# A Two-Helix Minibinder on a LysM Domain

## The starting design and how it sits

The target is a LysM domain-containing protein from Paenibacillus, shown here as a sequence that may be one domain of it. LysM domains are widespread modules known for binding glycans such as peptidoglycan.

Target sequence: MSHTVRPGESLYLIAQMYHVDWRDIANANGIMSPYNIYPGQVLIIPGGGSPKGGTCHHHVVQKGESLHIIATYYGTTWQTLAAMNHIKNPDLINPGLLLKIPC

The binder is a minibinder of 76 residues: two helices joined by a glycine-rich loop.

Starting design: SDDDDDDAEETRLYEELHRQQNDTFFRYMRRMDAARRAGGGGSAAAAEAAIMRAMDREMKRLEEEFEEKLRRARRR

Folding the sequences together gives this model.
């Protein structure tokens, strides 16, 4: 499993997304003190790390977005987003709605 | 409805926690970098270990504060 570093991410934040220890990511990638990472860097995520459980991101629905589009962007399903966010009718999401995004 | 209000507050709490932890990690890594540059070899290792322990304690405090805020939000 790999993760491409986005601007503003630290090893700690990425580790939380994948429910692993940030030190294990550092070790798997040969990253040593002071543990700097850079946008665009590709990290190997050890321990079978898929994003799991809890909320990793929040997303404010933009004009023209659907649950399907948002789910695809975050690598999840619209069914998962609907269940997590208690959305009874997925056709009725409006701009400004705040969505919890799973890890 | 009530569900929408709860989600918004919980969302703000999660965003605050993630921002705080991410900022904390960067801050302590800058201290780590400074310790590496100031020390030579062995003395740097001890300083880095102390910095790491301090960061771990702060991360735990942030999580505990978040959990308390979350419990209060869910009681409203």
């Amino acid at each position: 499993m790999s993760h491409t570093v986005r601007p503003g991410e630290s090893l700690y934040l990425i580790a939380q997304m994948y429910h692993v220890d940030w030190r294990d990511i550092a070790n798997a990638n040969g990253i040593m003190s002071p543990y700097n990472i850079y946008p665009g860097q590709v990290l190997i995520i050890p321990g079978g790390g898929s994003p799991k459980g809890g909320t990793c991101h929040h997303h404010v629905v933009q004009k023209g977005e659907s649950l399907h589009i948002i789910a695809t962007y975050y690598g999840t399903t619209w069914q998962t987003l609907a269940a997590m966010n208690h959305i009874k009718n997925p056709d009725l999401i409006n701009p400004g709605l705040l969505l919890k995004i799973p890890c | 409805s009530d569900d929408d209000d709860d989600d918004a507050e919980e969302t703000r709490l999660y965003e605050e926690l993630h921002r705080q932890q991410n900022d904390t990690f960067f801050r302590y890594m800058r201290r780590m970098d400074a310790a590496r540059r100031a020390g030579g070899g062995g003395s740097a290792a001890a300083a880095e270990a102390a910095i790491m322990r301090a960061m771990d304690r702060e991360m735990k405090r942030l999580e505990e504060e978040f959990e308390e805020k979350l419990r209060r939000a869910r009681r409203r």

Everything below, structures and outcomes alike, is computed; none of it has been measured in a laboratory.

In the starting model, helix 1 supplies most of the contacts. Near its beginning, the binder's Asp7 and Glu10 form salt bridges with the target's Lys100, and Tyr14 rests against His58. Further along, His18 lies against Leu13, while Gln21 covers Tyr12 and hydrogen-bonds to Gln16. The side chain of Asn22 hydrogen-bonds to the target's Ser10 and to the backbone of Gly8 and Ser10, and it also touches Leu13.

The middle of helix 1 is aromatic. Phe25 sits among the target's Ser10, Leu11, Tyr12 and Trp22, and Phe26 lies on Gly8, Glu9 and Ser10. Beyond them, Met29 meets Tyr35, Met32 and Asp33 meet Pro34, and Arg36 meets Ser33.

Helix 2 adds a second, smaller face. Glu48 hydrogen-bonds to Ser33, Met52 and Met55 both cover Trp22, Asp56 forms a salt bridge with Arg23, and Met59 lies against Tyr12. This design is the first current lead.

## The Lys100 end and the middle of helix 1

Round 1 makes one change, Glu10Met. In the current lead, Glu10 holds a salt bridge with the target's Lys100. The change is predicted to be tolerated, with no real difference in either direction, so the lead stays as it is. The binder shifts in the model, and Met10 makes only light contact with Val60. Methionine has no charge to offer Lys100, so the lost salt bridge probably contributes little overall.

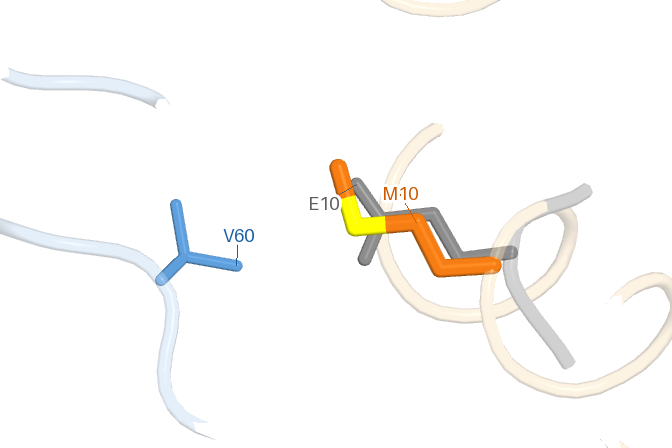
Glu10Met beside the target's Val60, with the old side chain in gray, the new one in orange and the target's residue in blue. The close-ups each come from a single predicted structure, whose polar contacts are dashed; the text goes by what most predictions agree on, which may be fewer bonds.

Round 2 makes three changes together: Met29Tyr, Asp56His and Glu63Arg. Met29 covers the target's Tyr35, Asp56 pairs with Arg23, and Glu63 lightly touches Tyr12. The set is predicted to destabilize the complex severely, and the lead is kept. The model settles on no reliable binding arrangement, so there are no new contacts to read. Losing the negative charge opposite Arg23 may contribute, but the three changes cannot be separated.

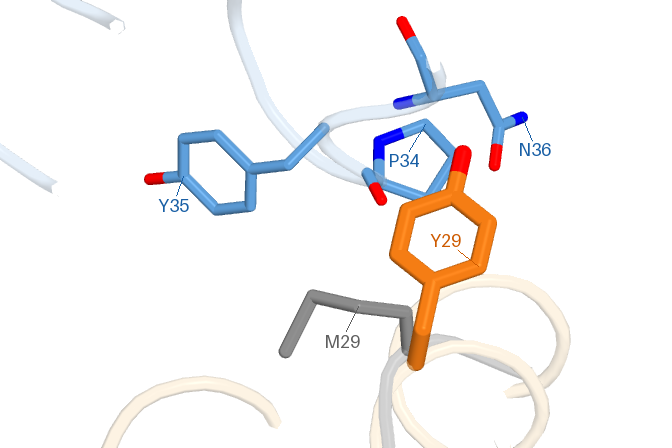
Met29Tyr, with the target's Pro34, Tyr35 and Asn36.

Round 3 combines Glu10His, Phe25His, Met32Phe and Met55Asn. Glu10 pairs with the target's Lys100, Phe25 sits among Ser10, Leu11, Tyr12 and Trp22, Met32 lies on Pro34, and Met55 covers Trp22. The modelled interface deteriorates badly, and the lead does not change. Again the prediction gives no dependable placement. Two of the changes put more polar side chains near Trp22, a plausible cost, though the set does not show which change matters.

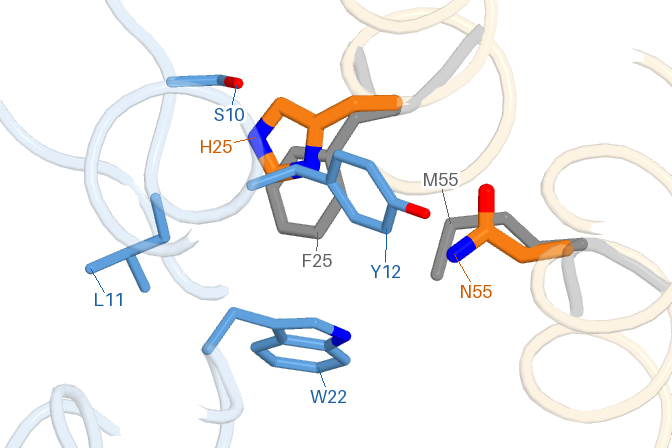
Phe25His and Met55Asn, with the target's Ser10, Leu11, Tyr12 and Trp22.

## The Phe25 site and the Trp22 face

Round 4 tests position 25 alone, with Phe25Leu. The phenylalanine touches the target's Ser10, Leu11, Tyr12 and Trp22. The change is predicted to be highly damaging, and Phe25 stays. No trustworthy pose remains. Leucine is nonpolar too, so greasiness alone seems not to be enough; the missing aromatic ring is the likely reason.

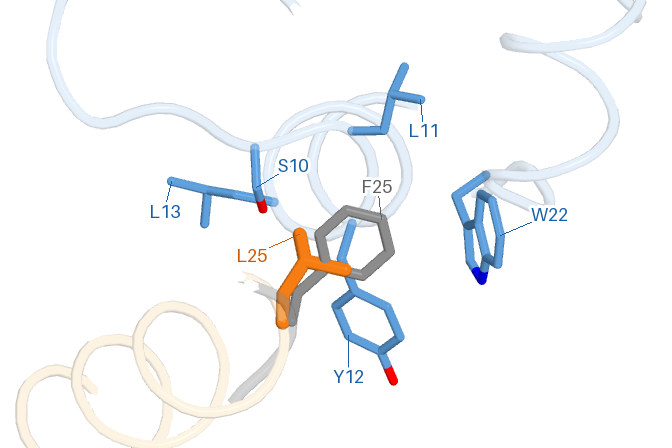
Phe25Leu, with the target's Ser10, Leu11, Tyr12, Leu13 and Trp22.

Round 5 makes the change Phe25Trp at the same site, where the ring of Phe25 meets the same four target residues. This, too, is predicted to destabilize the complex strongly, and the lead is unchanged. The model cannot place the variant with confidence. Tryptophan keeps the aromatic character but is larger, so the site may have little room to spare.

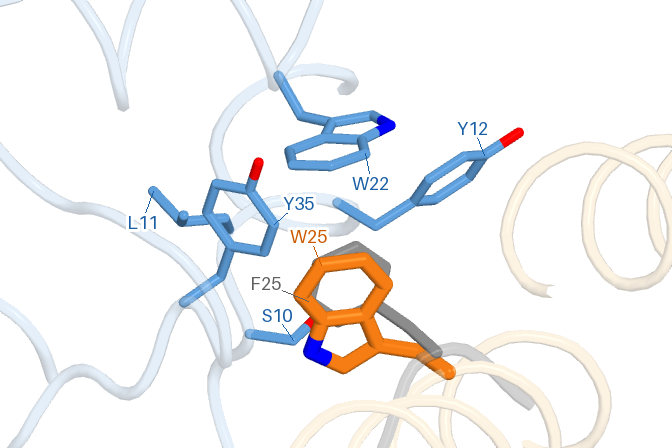
Phe25Trp, with the target's Ser10, Leu11, Tyr12, Trp22 and Tyr35.

Round 6 moves to helix 2 with Met52Glu. Met52 lies against the target's Trp22. The modelled interface deteriorates, clearly though less drastically than in the previous round, and Met52 is retained. No reliable contacts can be read for Glu52. A charged side chain is probably a poor substitute for a nonpolar one against the broad face of a tryptophan.

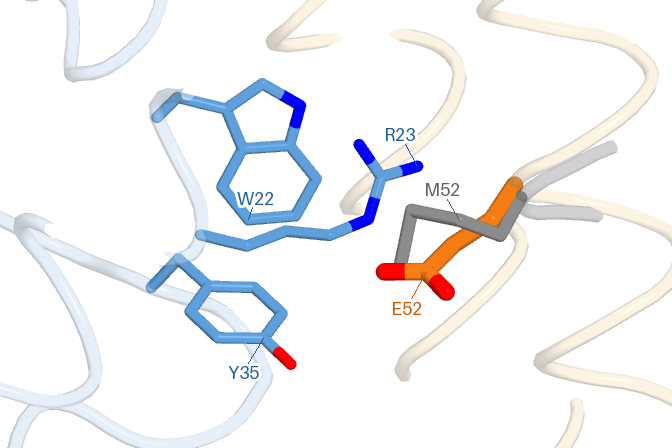
Met52Glu, with the target's Trp22, Arg23 and Tyr35.

Round 7 returns to helix 1 with Phe25Asp, replacing the ring that touches Ser10, Leu11, Tyr12 and Trp22 of the target. The outcome is predicted to be very damaging, and the lead stands. Once more no firm pose emerges. Aspartate is small and charged, and it likely cannot replace the nonpolar contact that phenylalanine makes here.

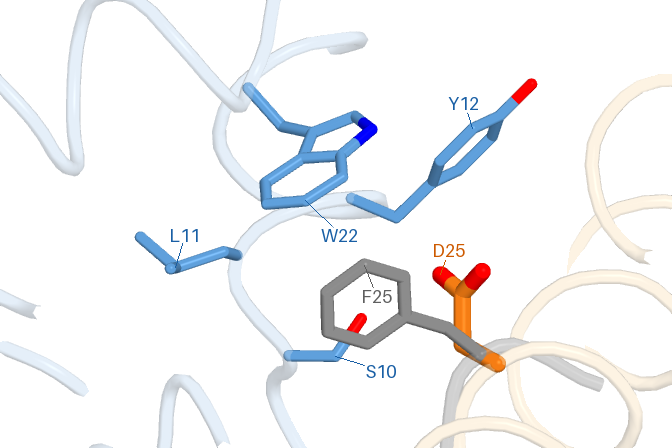
Phe25Asp, with the target's Ser10, Leu11, Tyr12 and Trp22.

## The Asn22 hydrogen bonds and the helix ends

Round 8 makes the change Asn22Asp. The asparagine side chain hydrogen-bonds to the target's Ser10 and to the backbone of Gly8 and Ser10, and touches Leu13. Although the two side chains are almost the same size, the change is predicted to destabilize the complex greatly, and Asn22 stays. The model offers no confident arrangement. The likely difference is chemical: aspartate swaps a neutral amide for a negative charge, which may not support the same hydrogen bonds.

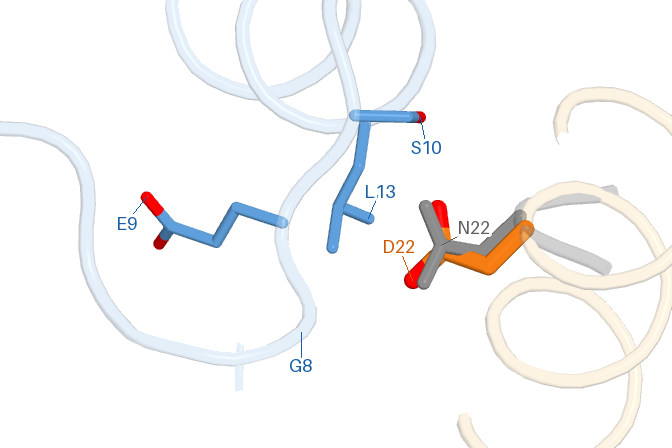
Asn22Asp, with the target's Gly8, Glu9, Ser10 and Leu13.

Round 9 brings Asp7Tyr, Arg36Tyr and Met59Phe together. Asp7 pairs with the target's Lys100, Arg36 lies on Ser33, and Met59 covers Tyr12. The modelled interface suffers a large loss, and none of the three is carried forward. With no settled pose, the new side chains have no contacts to compare. All three changes introduce aromatic rings, and one or more may fit poorly, but the result cannot be assigned to any of them.

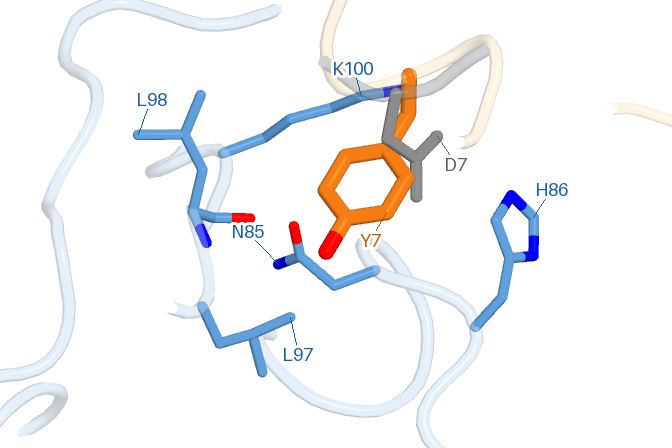
Asp7Tyr, with the target's Asn85, His86, Leu97, Leu98 and Lys100.

## Around Leu13 and Trp22

Round 10 makes the change His18Tyr. The histidine lies against the target's Leu13. The change is predicted to be advantageous, so Tyr18 enters the current lead. The binder shifts, yet Tyr18 still rests on Leu13, so the listed contacts do not explain the gain by themselves. Tyrosine is a larger aromatic side chain, which may cover the nonpolar leucine better.

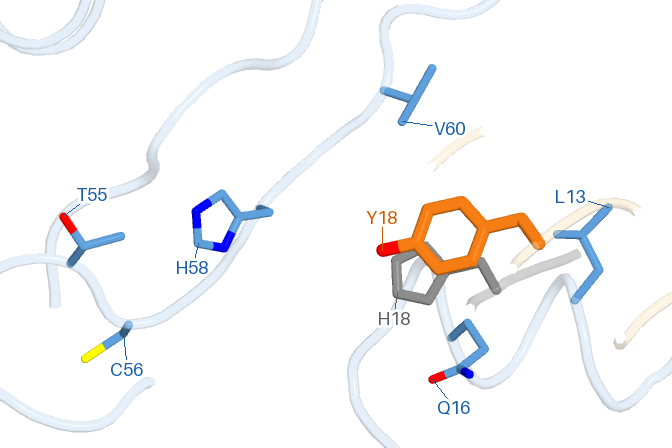
His18Tyr, with the target's Leu13, Gln16, Thr55, Cys56, His58 and Val60.

Round 11 makes the change Met52Thr. In the new lead, Met52 covers both Trp22 and Tyr35 of the target. The modelled interface deteriorates plainly, and methionine is kept. Thr52 only grazes Trp22 and Arg23. Elsewhere, Asp7 regains a salt bridge with Lys100 and Met32 reaches Ser33 and Tyr35, but these gains do not make up the difference. Threonine is shorter and more polar, so it probably leaves Trp22 less well covered.

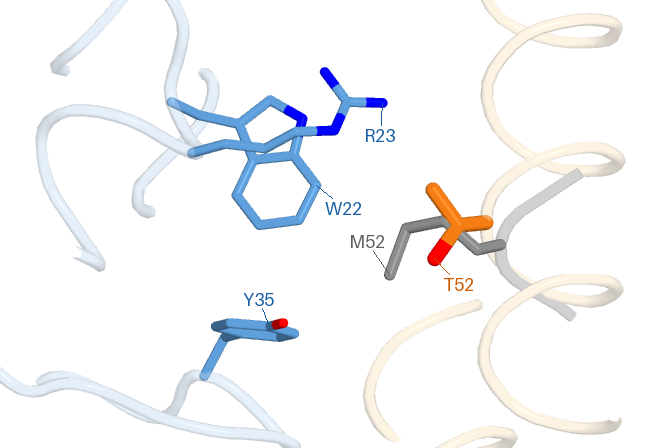
Met52Thr, with the target's Trp22, Arg23 and Tyr35.

Round 12 makes the change Met55Arg. Met55 is the other methionine lying on the target's Trp22. The arginine is predicted to be severely damaging, and the lead remains as it was. No dependable pose is found. The long, positively charged side chain is likely a poor match for a spot that methionine fills with nonpolar contact, and the target's own Arg23 is positively charged too.

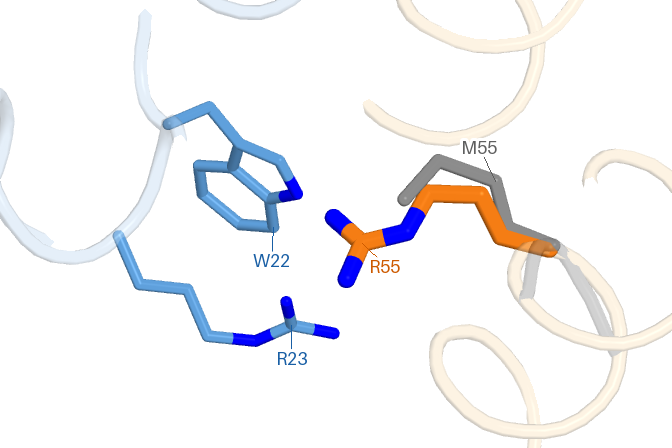
Met55Arg, with the target's Trp22 and Arg23.

## From His58 to Pro34

Round 13 combines Tyr14Arg, Glu48Met and Asp56Glu. Tyr14 rests on the target's His58, Glu48 hydrogen-bonds to Ser33, and Asp56 pairs with Arg23. The set is predicted to destabilize the complex heavily, and the lead keeps all three original residues. This time the new contacts can be read. Arg14 holds on to nothing lasting, and Met48 has only a light touch on Ser33. Glu56 keeps the salt bridge with Arg23 and adds a hydrogen bond and side-chain contact with His58, while the whole binder shifts. Methionine cannot replace glutamate's hydrogen bond, which may be part of the cost, but no single change can be blamed.

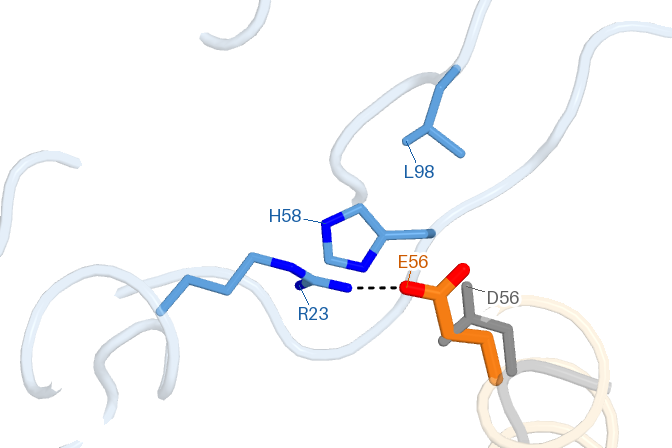
Asp56Glu, with the target's Arg23, His58 and Leu98.

Round 14 combines Asp7Met, Met32Val and Asp33Ala. In the current lead, Asp7 has no lasting contact with the target, while Met32 and Asp33 both touch Pro34. The modelled interface improves, and all three changes join the lead. Met7 still finds no lasting partner, and Val32 and Ala33 still lie on Pro34, with the binder slightly repositioned or turned in some way the contact list does not capture. The contacts therefore leave the gain unexplained. Removing a charge beside the nonpolar proline may help, but the set does not isolate it.

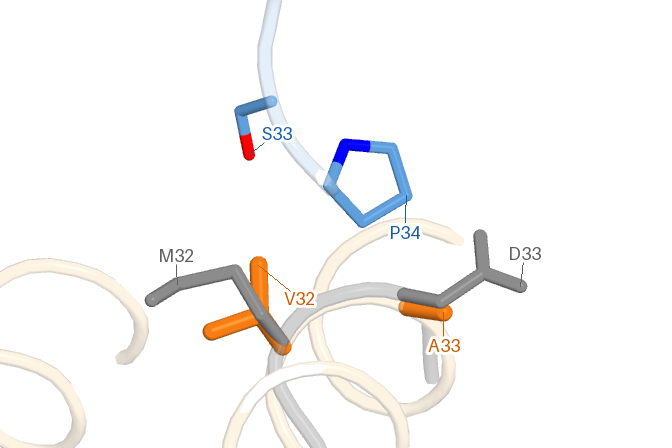
Met32Val and Asp33Ala, with the target's Ser33 and Pro34.

## The length of both helices

Round 15 combines Phe25Ile, Arg36Gln, Glu67Leu and Arg74Ile. Phe25 touches Ser10, Leu11, Tyr12 and Trp22 of the target, and Arg36 touches Ser33; Glu67 and Arg74 have no lasting contact. The set is predicted to be extremely damaging, and the lead is untouched. The model finds no reliable pose. Isoleucine lacks an aromatic ring, so position 25 is a reasonable suspect, though the other three changes are not ruled out.

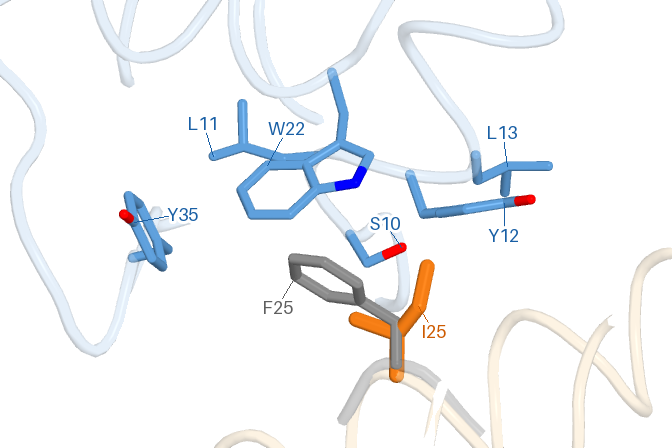
Phe25Ile, with the target's Ser10, Leu11, Tyr12, Leu13, Trp22 and Tyr35.

Round 16 combines Tyr14Thr, Tyr18Phe, Leu70Val and Arg74Ser. By now Tyr18 only skims the target's Leu13, and the other three residues have no lasting contact. The set is predicted to stabilize the complex further, and all four changes enter the lead. Phe18 now lies firmly against Leu13 and Gln16, and the unchanged Met29 gains contact with Pro34; the other three new residues still touch nothing lasting. Phenylalanine lacks tyrosine's polar hydroxyl, which may suit Leu13, but the gain belongs to the set.

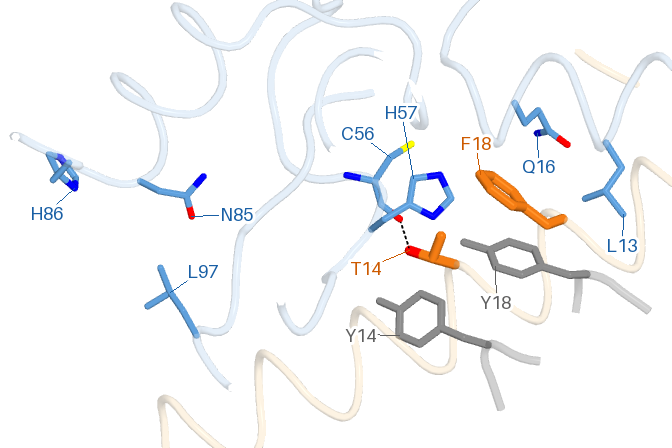
Tyr18Phe and Tyr14Thr, with the target's Leu13, Gln16, Cys56, His57, Asn85, His86 and Leu97.

## The resulting design

The lead after round 16 is the best design overall, and its modelled interface is far better than that of the start.

Final design: SDDDDDMAEETRLTEELFRQQNDTFFRYMRRVAAARRAGGGGSAAAAEAAIMRAMDREMKRLEEEFEEKVRRASRR

It carries Asp7Met, Tyr14Thr, His18Phe, Met32Val, Asp33Ala, Leu70Val and Arg74Ser. The model places it with confidence. The Phe25, Phe26 and Asn22 contacts are all present, and Glu63 now hydrogen-bonds to the target's Tyr12. The early contacts with Lys100 and His58 are gone.

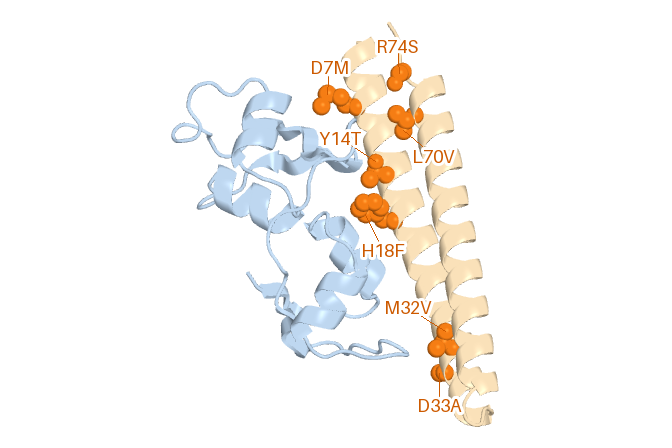
The whole final complex, with the target in pale blue, the binder in pale orange and the side chains that differ from the start as orange spheres.

## What this target wants from a binder

The predictions favor an aromatic centre with exact demands. At position 25, facing Ser10, Leu11, Tyr12 and Trp22 of the target, they favor phenylalanine: leucine, tryptophan and aspartate each fail badly alone, and histidine and isoleucine appear only in sets that fail. Next to it, position 22 favors a neutral amide that can hydrogen-bond to the Gly8 and Ser10 loop, although aspartate is the only alternative tried.

The target's Trp22 favors nonpolar cover from helix 2. At position 52, glutamate and threonine are each worse than methionine; at position 55, arginine alone is far worse, and asparagine sits in a failing set. Charged or shortened side chains are best avoided here.

Against Leu13, position 18 favors a larger aromatic residue than histidine. Tyrosine shows this alone; the further step to phenylalanine comes within a favorable set. Near Pro34, small nonpolar residues at positions 32 and 33 are compatible with a better interface, but their individual value is untested.

At the rim, keeping Asp56 opposite Arg23, Glu48 near Ser33 and Arg36 beside Ser33 is the cautious choice, since changes there occur only in failing sets. Salt bridges to Lys100 look dispensable: losing Glu10's is neutral, and the best design has none. Finally, failed sets teach less than single changes, so the doubtful positions are best tested one at a time.